Substitutions in a Minibinder Against a DjlA Domain Protein

The target is the co-chaperone DjlA N-terminal domain-containing protein from Pseudomonadota.

Target sequence: MLDLATAQLGLNHIQCIVRALHDLANTDGLHATEEAMIQGFYALCRDDAHAPISYDELVREPFDPAQAAEVFDAPASKAALLHSCLLLAYADGVCSAAERARIATLARALGVSDADLAVLEEQVRDHLIQQIAHIENVDALRDVARELGERS

Starting binder sequence: MTRREILEAAIEELEEQKKEVKKMLEAARKGRNYKGVKTGDGPILQMVAEAIDDKDDDDDDKLFILYVLFMPLLVLDKLIQRLKSKIEELAQ

Computed backbone of the complex, before any changes:
Amino acid sequence: MLDLATAQLGLNHIQCIVRALHDLANTDGLHATEEAMIQGFYALCRDDAHAPISYDELVREPFDPAQAAEVFDAPASKAALLHSCLLLAYADGVCSAAERARIATLARALGVSDADLAVLEEQVRDHLIQQIAHIENVDALRDVARELGERS
Amino acid sequence: MTRREILEAAIEELEEQKKEVKKMLEAARKGRNYKGVKTGDGPILQMVAEAIDDKDDDDDDKLFILYVLFMPLLVLDKLIQRLKSKIEELAQ
Repeated sequence: MLDLATAQLGLNHIQCIVRALHDLANTDGLHATEEAMIQGFYALCRDDAHAPISYDELVREPFDPAQAAEVFDAPASKAALLHSCLLLAYADGVCSAAERARIATLARALGVSDADLAVLEEQVRDHLIQQIAHIENVDALRDVARELGERS
Repeated sequence: MTRREILEAAIEELEEQKKEVKKMLEAARKGRNYKGVKTGDGPILQMVAEAIDDKDDDDDDKLFILYVLFMPLLVLDKLIQRLKSKIEELAQ
């Protein structure tokens, strides 16, 4: 099982995460709020690391999973990238077939087995369901939790 | 409570969690104490607390801390928007 807490993330990892999230968010049509949050995150990291590359420059070129595999070579950093993508894909309730395919392609490029990806996916779904369940005693929330628990 | 009132209370709790993460993110950006998250406030916040517990405030960990605080903000925002959409369906 991949352990996020041991991840070491440098600027090159952050830039690749931002490109991956942008690509994934754009799969079903990019929401302005979603992009603004991703862009704001990169701006914070850019300021901290004094990076010269702007967000627009960073996402200009298509995301390439093979290039991500050159950057993400430790199990914990691979888990961080995949966890980010899975959280984004499932946060609105249903991971589309297109999103699932993109994440599976990325996982294979990173050398993460289908079985390990499935474990990470289940952990992400469980965390999201537990977040909804933490909010007490609500029939109206049951529909949202059920949708998060559904398999494709 | 009505279904609408239940959804509004849920949004209020998620907004509070989001506010706490925003405070942590701003503190981390300014190099201040960001470890004020209450244990047990939800599995997303508990995951954040566990991930940052062993980290130092030095430059080597700063980008990881910003990442770990950002992802729950994104997730909480999307959950809030989904609940708001559900409220609008009830008004139809």

All structures and outcomes here are computed predictions, not laboratory measurements.

The first candidate changes the binder's isoleucine 6 to histidine and leucine 25 to tyrosine. It would seem that predicted affinity stays about where it was. His6 reaches target Asn137, where isoleucine had no steady partner, and Tyr25 rests against target Leu44 just as leucine did. The starting sequence remains the working design.

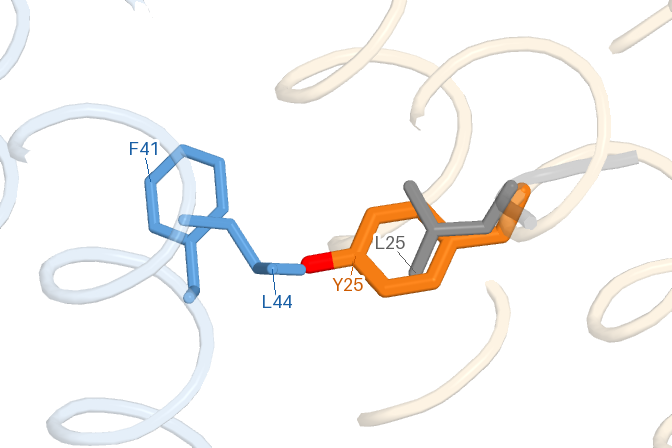
Leucine 25 to tyrosine beside target Phe41 and Leu44, with the old side chain gray, the new one orange and the target's residues blue. Dashes in these pictures mark polar contacts in a single prediction; the description keeps to bonds found in a majority of the models.

The next candidate changes isoleucine 6 to arginine and leucine 79 to glutamine. Put simply, the pair is predicted to make the binder stick more tightly. Arg6, in the first helix, forms salt bridges with target Asp139 and Asp143. In the third helix, where Leu79 only grazed the target, Gln79 hydrogen bonds to the backbone of target Ala91. Both replace a little-used hydrocarbon with a polar group that finds a partner, so either could explain the gain. Both enter the working design.

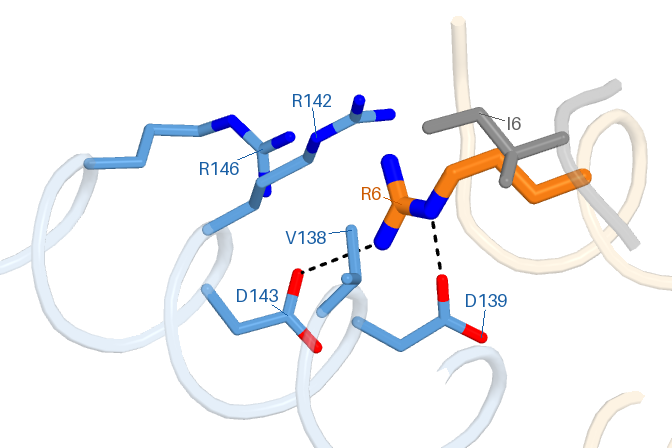
Isoleucine 6 to arginine, with target Asp139, Arg142 and Asp143.

Changing tyrosine 67 to leucine may render the binder more potent than the working design, according to the prediction. Tyr67, in the third helix, lay against target Leu9, Ile17, Phe41 and Ala80 and hydrogen bonded to Ser84 and the Ala80 backbone. Leucine keeps only Ile17 and Phe41, while binder Lys55 and Phe64 gain packing against target Ala5 and Leu4, respectively. The smaller side chain may let its neighbors settle closer, and the buried hydrogen bonds may have barely repaid the cost of stripping water from the hydroxyl. Leu67 is carried forward.

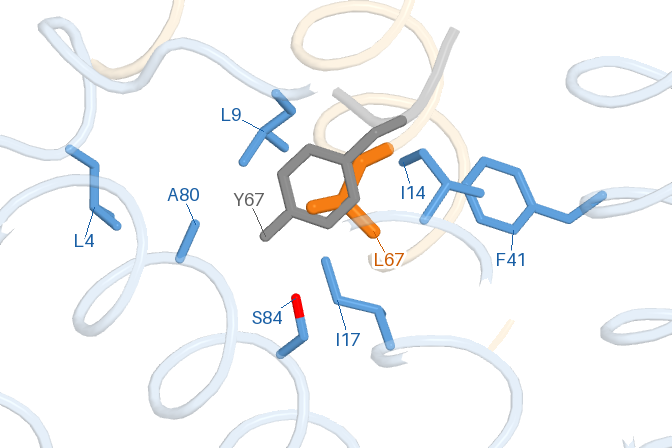
Tyrosine 67 to leucine, with target Leu9, Ile17, Phe41, Ala80 and Ser84.

A candidate returning leucine 67 to tyrosine and changing lysine 78 to phenylalanine is predicted to bind less tightly than the working design. Tyr67 recovers its hydrogen bonds, but tyrosine has already proved the less favored residue here. Phe78 still touches target Glu34 and Ala91, yet loses lysine's salt bridge to Glu34 and its packing on Leu88. An uncharged ring beside a carboxylate may add to the loss. Neither substitution is kept.

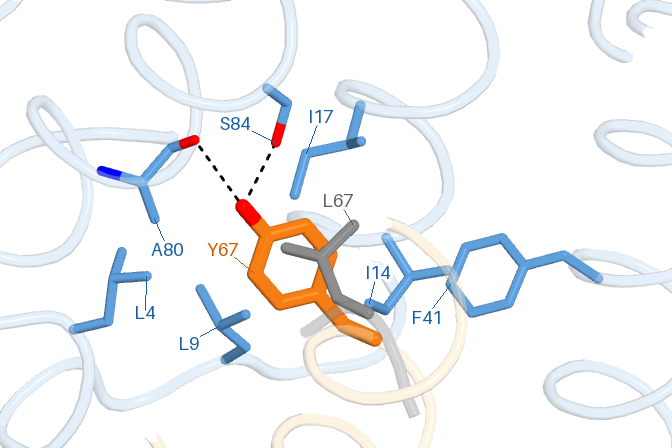
Leucine 67 to tyrosine, with target Ile17, Phe41, Ala80 and Ser84.

For leucine 66 to tyrosine, the computed verdict is an equivalent binder. Leucine touched target Cys45, and the larger ring extends to Leu44 and Asp48 as well. There is evidently room for it, but broader contact brings no clear benefit, and the working design stands.

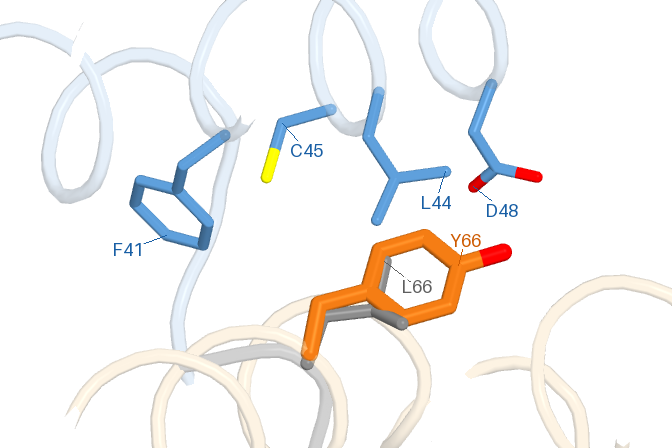
Leucine 66 to tyrosine, with target Leu44, Cys45 and Asp48.

Glutamate 50 to leucine, leucine 66 to alanine, leucine 67 to isoleucine and lysine 78 to isoleucine are evaluated together, and the result is a far looser binder in the model. Leu50 cannot make glutamate's hydrogen bond to target His127, and Ile78 gives up the salt bridge to target Glu34. The binder shifts position: Ala66 now meets target Leu4 and Leu9 instead of Cys45, and Ile67 trades target Phe41 for Ala80. Lost polar anchors and altered packing could both contribute. The candidate is set aside.

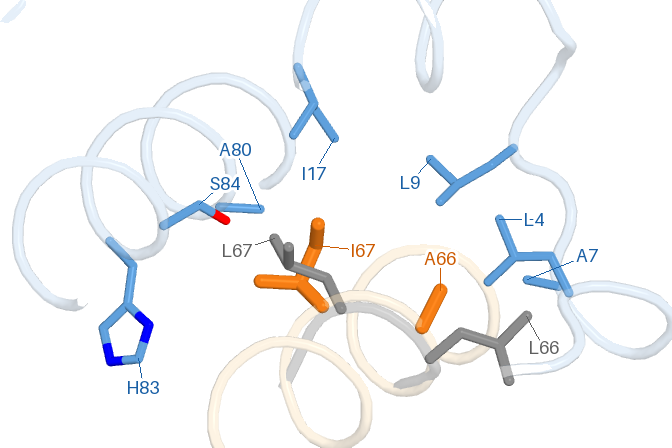
Leucine 67 to isoleucine and leucine 66 to alanine, with the old binder laid onto the new pose near target Leu4, Leu9, Ile17 and Ala80.

Another candidate combines glycine 42 to serine, aspartate 56 to lysine, leucine 66 to tyrosine and leucine 83 to tyrosine. These appear to leave predicted affinity higher. Ser42 and Lys56, both in loops, only brush the target, and Tyr66 repeats the contacts that made little difference alone. Where Leu83 hardly reached the target, Tyr83 lies against target Ile135 and Glu136 and hydrogen bonds to the latter. A ring with a polar tip suits such a mixed surface, making it a plausible contributor, though its effect is not isolated. All four join the working design.

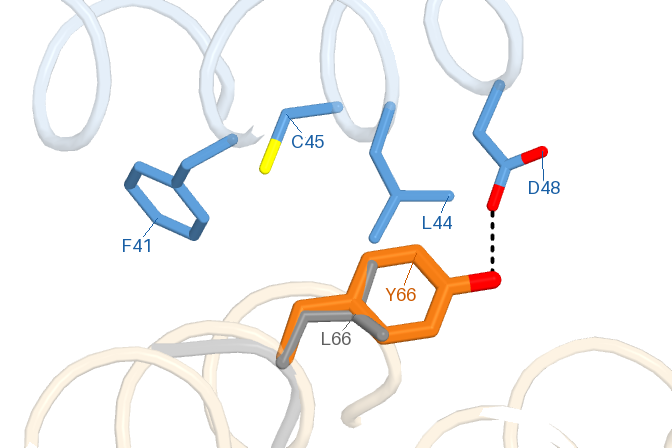
Leucine 66 to tyrosine, with target Phe41, Leu44, Cys45 and Asp48.

With aspartate 58 to asparagine and aspartate 77 to threonine, the binder is expected to stick much as before. Loop position 58 has no lasting target contact in either form, and Thr77 leans on target Met37 as aspartate did. Neither negative charge seems necessary, and the working design is unchanged.

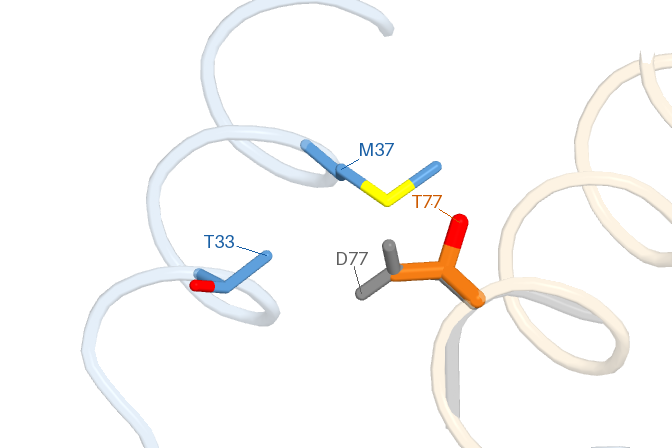
Aspartate 77 to threonine, with target Thr33 and Met37.

Alanine 10 to glutamine, glutamate 12 to glutamine, methionine 71 to leucine and glutamine 79 to tryptophan together may render the binder less potent, by the prediction. Gln10 gains a hydrogen bond to the backbone of target Ile135, but Gln12 loses the salt bridge to target Arg142. Leu71 keeps target Ser84 and Leu87 without reaching Leu21, as the longer methionine did. Trp79 retains the bond to the target's Ala91 backbone and packs against Ile132, but drops a hydrogen bond to Gln131. The losses presumably outweigh the gains, and none of the substitutions is retained.

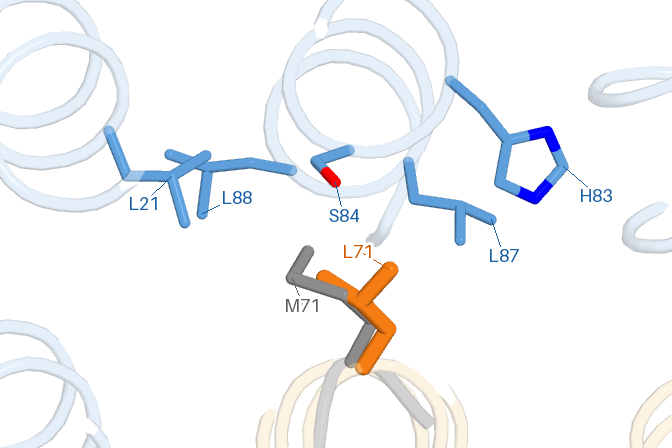
Methionine 71 to leucine, with target Leu21, Ser84 and Leu87.

The proline 43 to alanine candidate is predicted to bind about as tightly as the working design. Proline, in the second helix, sat against target Gln130, Gln131 and His134. Alanine exchanges His134 for His127 and adds a backbone hydrogen bond to Gln131, possible because it has the amide hydrogen that proline lacks. The exchange appears even, and Pro43 stays.

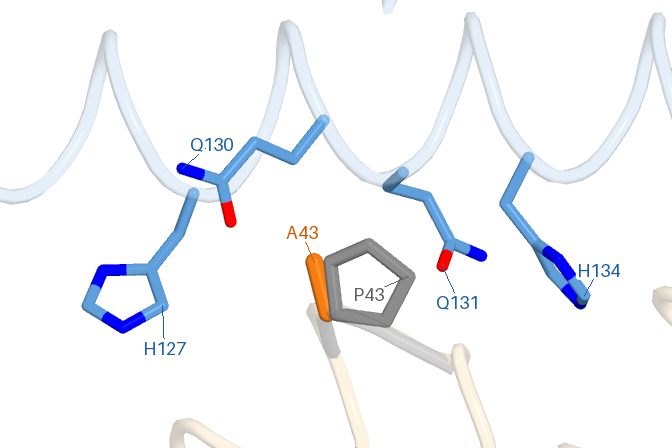
Proline 43 to alanine, with target His127, Gln130, Gln131 and His134.

For serine 42 to histidine, leucine 67 to methionine, phenylalanine 70 to valine and leucine 74 to asparagine, the computed verdict is a severely impaired binder. No reliable bound arrangement emerges, so new contacts cannot be described. In the working design, Leu67, Phe70 and Leu74 form a nonpolar stripe along the third helix, covering target Ile17, Met37, Ile38, Phe41 and Leu88. Shrinking one member and making another polar could well undo that packing, although no single substitution can be blamed. The candidate is discarded.

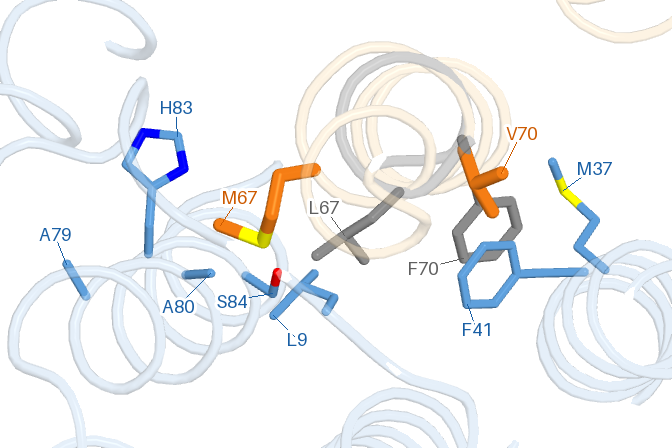
Leucine 67 to methionine and phenylalanine 70 to valine, with the variant laid onto the earlier design's pose near target Met37, Phe41 and Ser84.

Evaluating aspartate 58 to asparagine with glutamine 81 to methionine gives a binder predicted to be as tight as the working design. Asn58 again finds no steady partner. Met81 reaches target Thr33, which glutamine did not, but this contact seems too peripheral to matter. Neither is adopted.

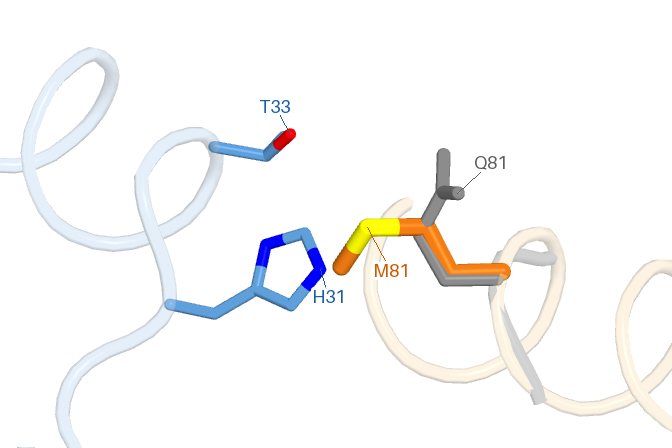
Glutamine 81 to methionine, with target His31 and Thr33.

It would seem that glutamine 17 to tyrosine, serine 42 to lysine, methionine 47 to serine and phenylalanine 70 to leucine leave predicted affinity much lower. Tyr17 hydrogen bonds to target His134 instead of Gln131 and packs on Ile135, while Lys42, like serine, only skims the surface. Ser47 loses methionine's hold on target Leu87, and Leu70 keeps target Met37 and Phe41 but loses Ile38. Reduced nonpolar coverage is a likely cause, though the effects cannot be separated. The working design stands.

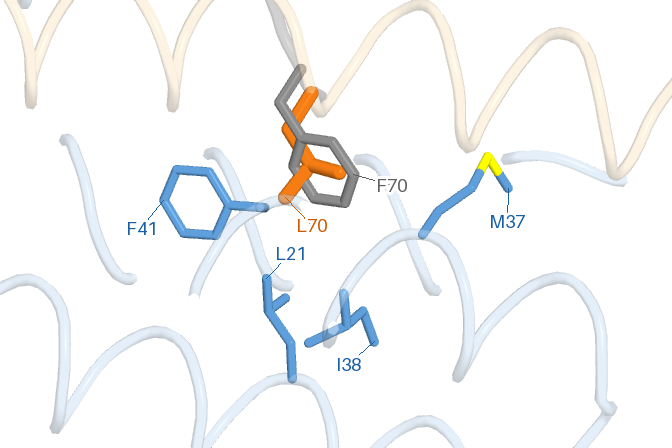
Phenylalanine 70 to leucine, with target Met37, Ile38 and Phe41.

Taken together, leucine 14 to phenylalanine, glutamine 17 to phenylalanine, aspartate 41 to glutamate and leucine 63 to isoleucine are predicted to make the binder stick far less tightly. Phe14 keeps leucine's contact with target Ile135, Glu41 moves closer to target His134, and Ile63 exchanges target Cys45 for Leu9. Phe17 cannot make glutamine's hydrogen bond to target Gln131, and binder Tyr83 loses target Ile135. The added rings may crowd this region, but the contacts do not fully explain so large a drop. Nothing is carried forward.

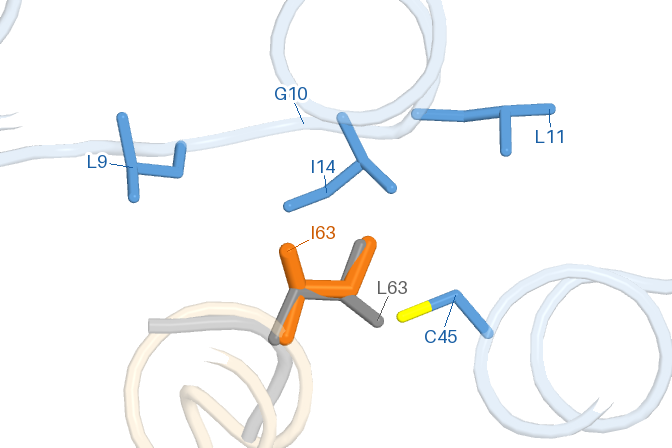
Leucine 63 to isoleucine, with target Leu9, Gly10, Ile14 and Cys45.

Arginine 29 to lysine may leave the binder equally potent, as modelled. Both residues rest against target Leu44, probably through the hydrocarbon stem they share, so the type of charged tip matters little. Arg29 is retained.

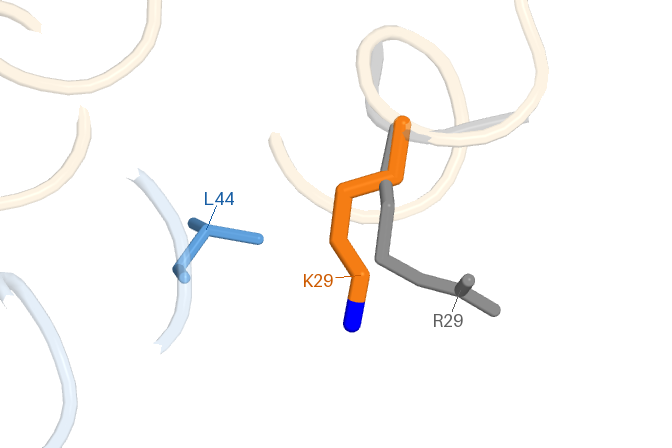
Arginine 29 to lysine, with target Leu44.

The candidate with aspartate 58 to asparagine and phenylalanine 64 to threonine is predicted to bind about as tightly as the working design. Asn58 remains unengaged. Phe64 covered target Leu4, Ala7 and Leu9. Threonine loses Leu4, but still touches the other two and hydrogen bonds to their backbones. Polar bonding to this target loop apparently makes up for lost packing, and the working design is unchanged.

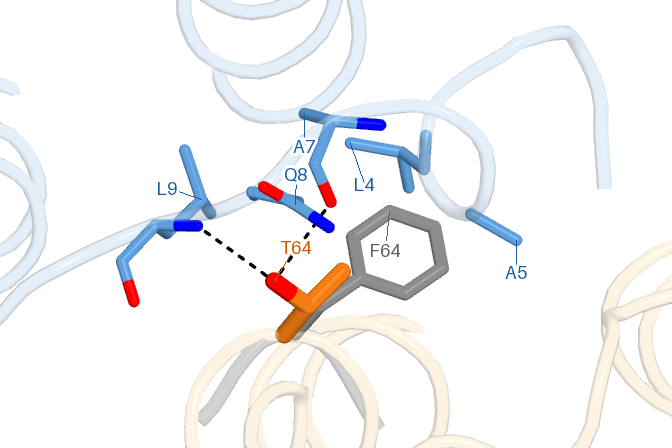
Phenylalanine 64 to threonine, with target Leu4, Ala7 and Leu9.

The best design overall therefore carries Arg6, Ser42, Lys56, Tyr66, Leu67, Gln79 and Tyr83. It is predicted to bind far better than the starting sequence, with a confidently modelled interface, although the Arg6 salt bridges no longer appear among its contacts.

Final binder sequence: MTRRERLEAAIEELEEQKKEVKKMLEAARKGRNYKGVKTGDSPILQMVAEAIDDKKDDDDDKLFIYLVLFMPLLVLDKQIQRYKSKIEELAQ

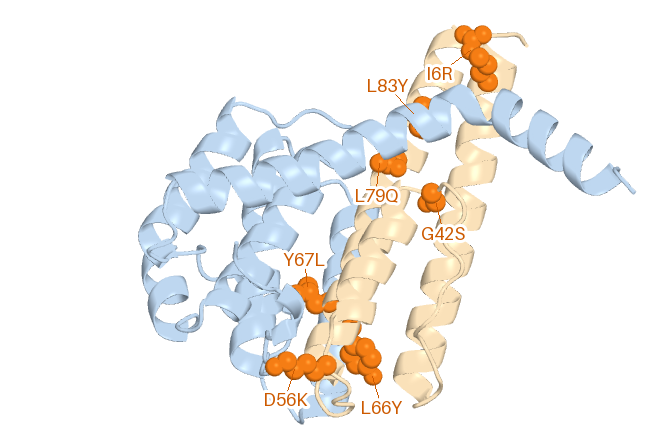
The whole final complex, with the target pale blue, the binder pale orange and the side chains that differ from the start as orange spheres.

The predictions favor a binder whose third helix lays nonpolar side chains, Leu63, Leu67, Phe70, Met71 and Leu74, across the target surface formed by Ile14, Ile17, Leu21, Met37, Ile38, Phe41, Leu87 and Leu88, with binder Met47 alongside. The clearest single preference is leucine over tyrosine at binder position 67, despite tyrosine's hydrogen bonds.

Around this core, the favored design pairs Lys78 with target Glu34, Lys62 with target Asp48 and Glu12 with target Arg142. It also supplies hydrogen bonds from Gln17 and Gln79 to target Gln131, from Gln79 to the target's Ala91 backbone, and from Tyr83 to target Glu136. Binder positions 29, 43, 58, 64, 66, 77 and 81 tolerate the conservative or compensating changes described. On evidence drawn from combined substitutions, the predictions argue against smaller or polar residues at binder positions 47, 70 and 74, aromatic rings at 17, and removal of the charge at 12 or 78.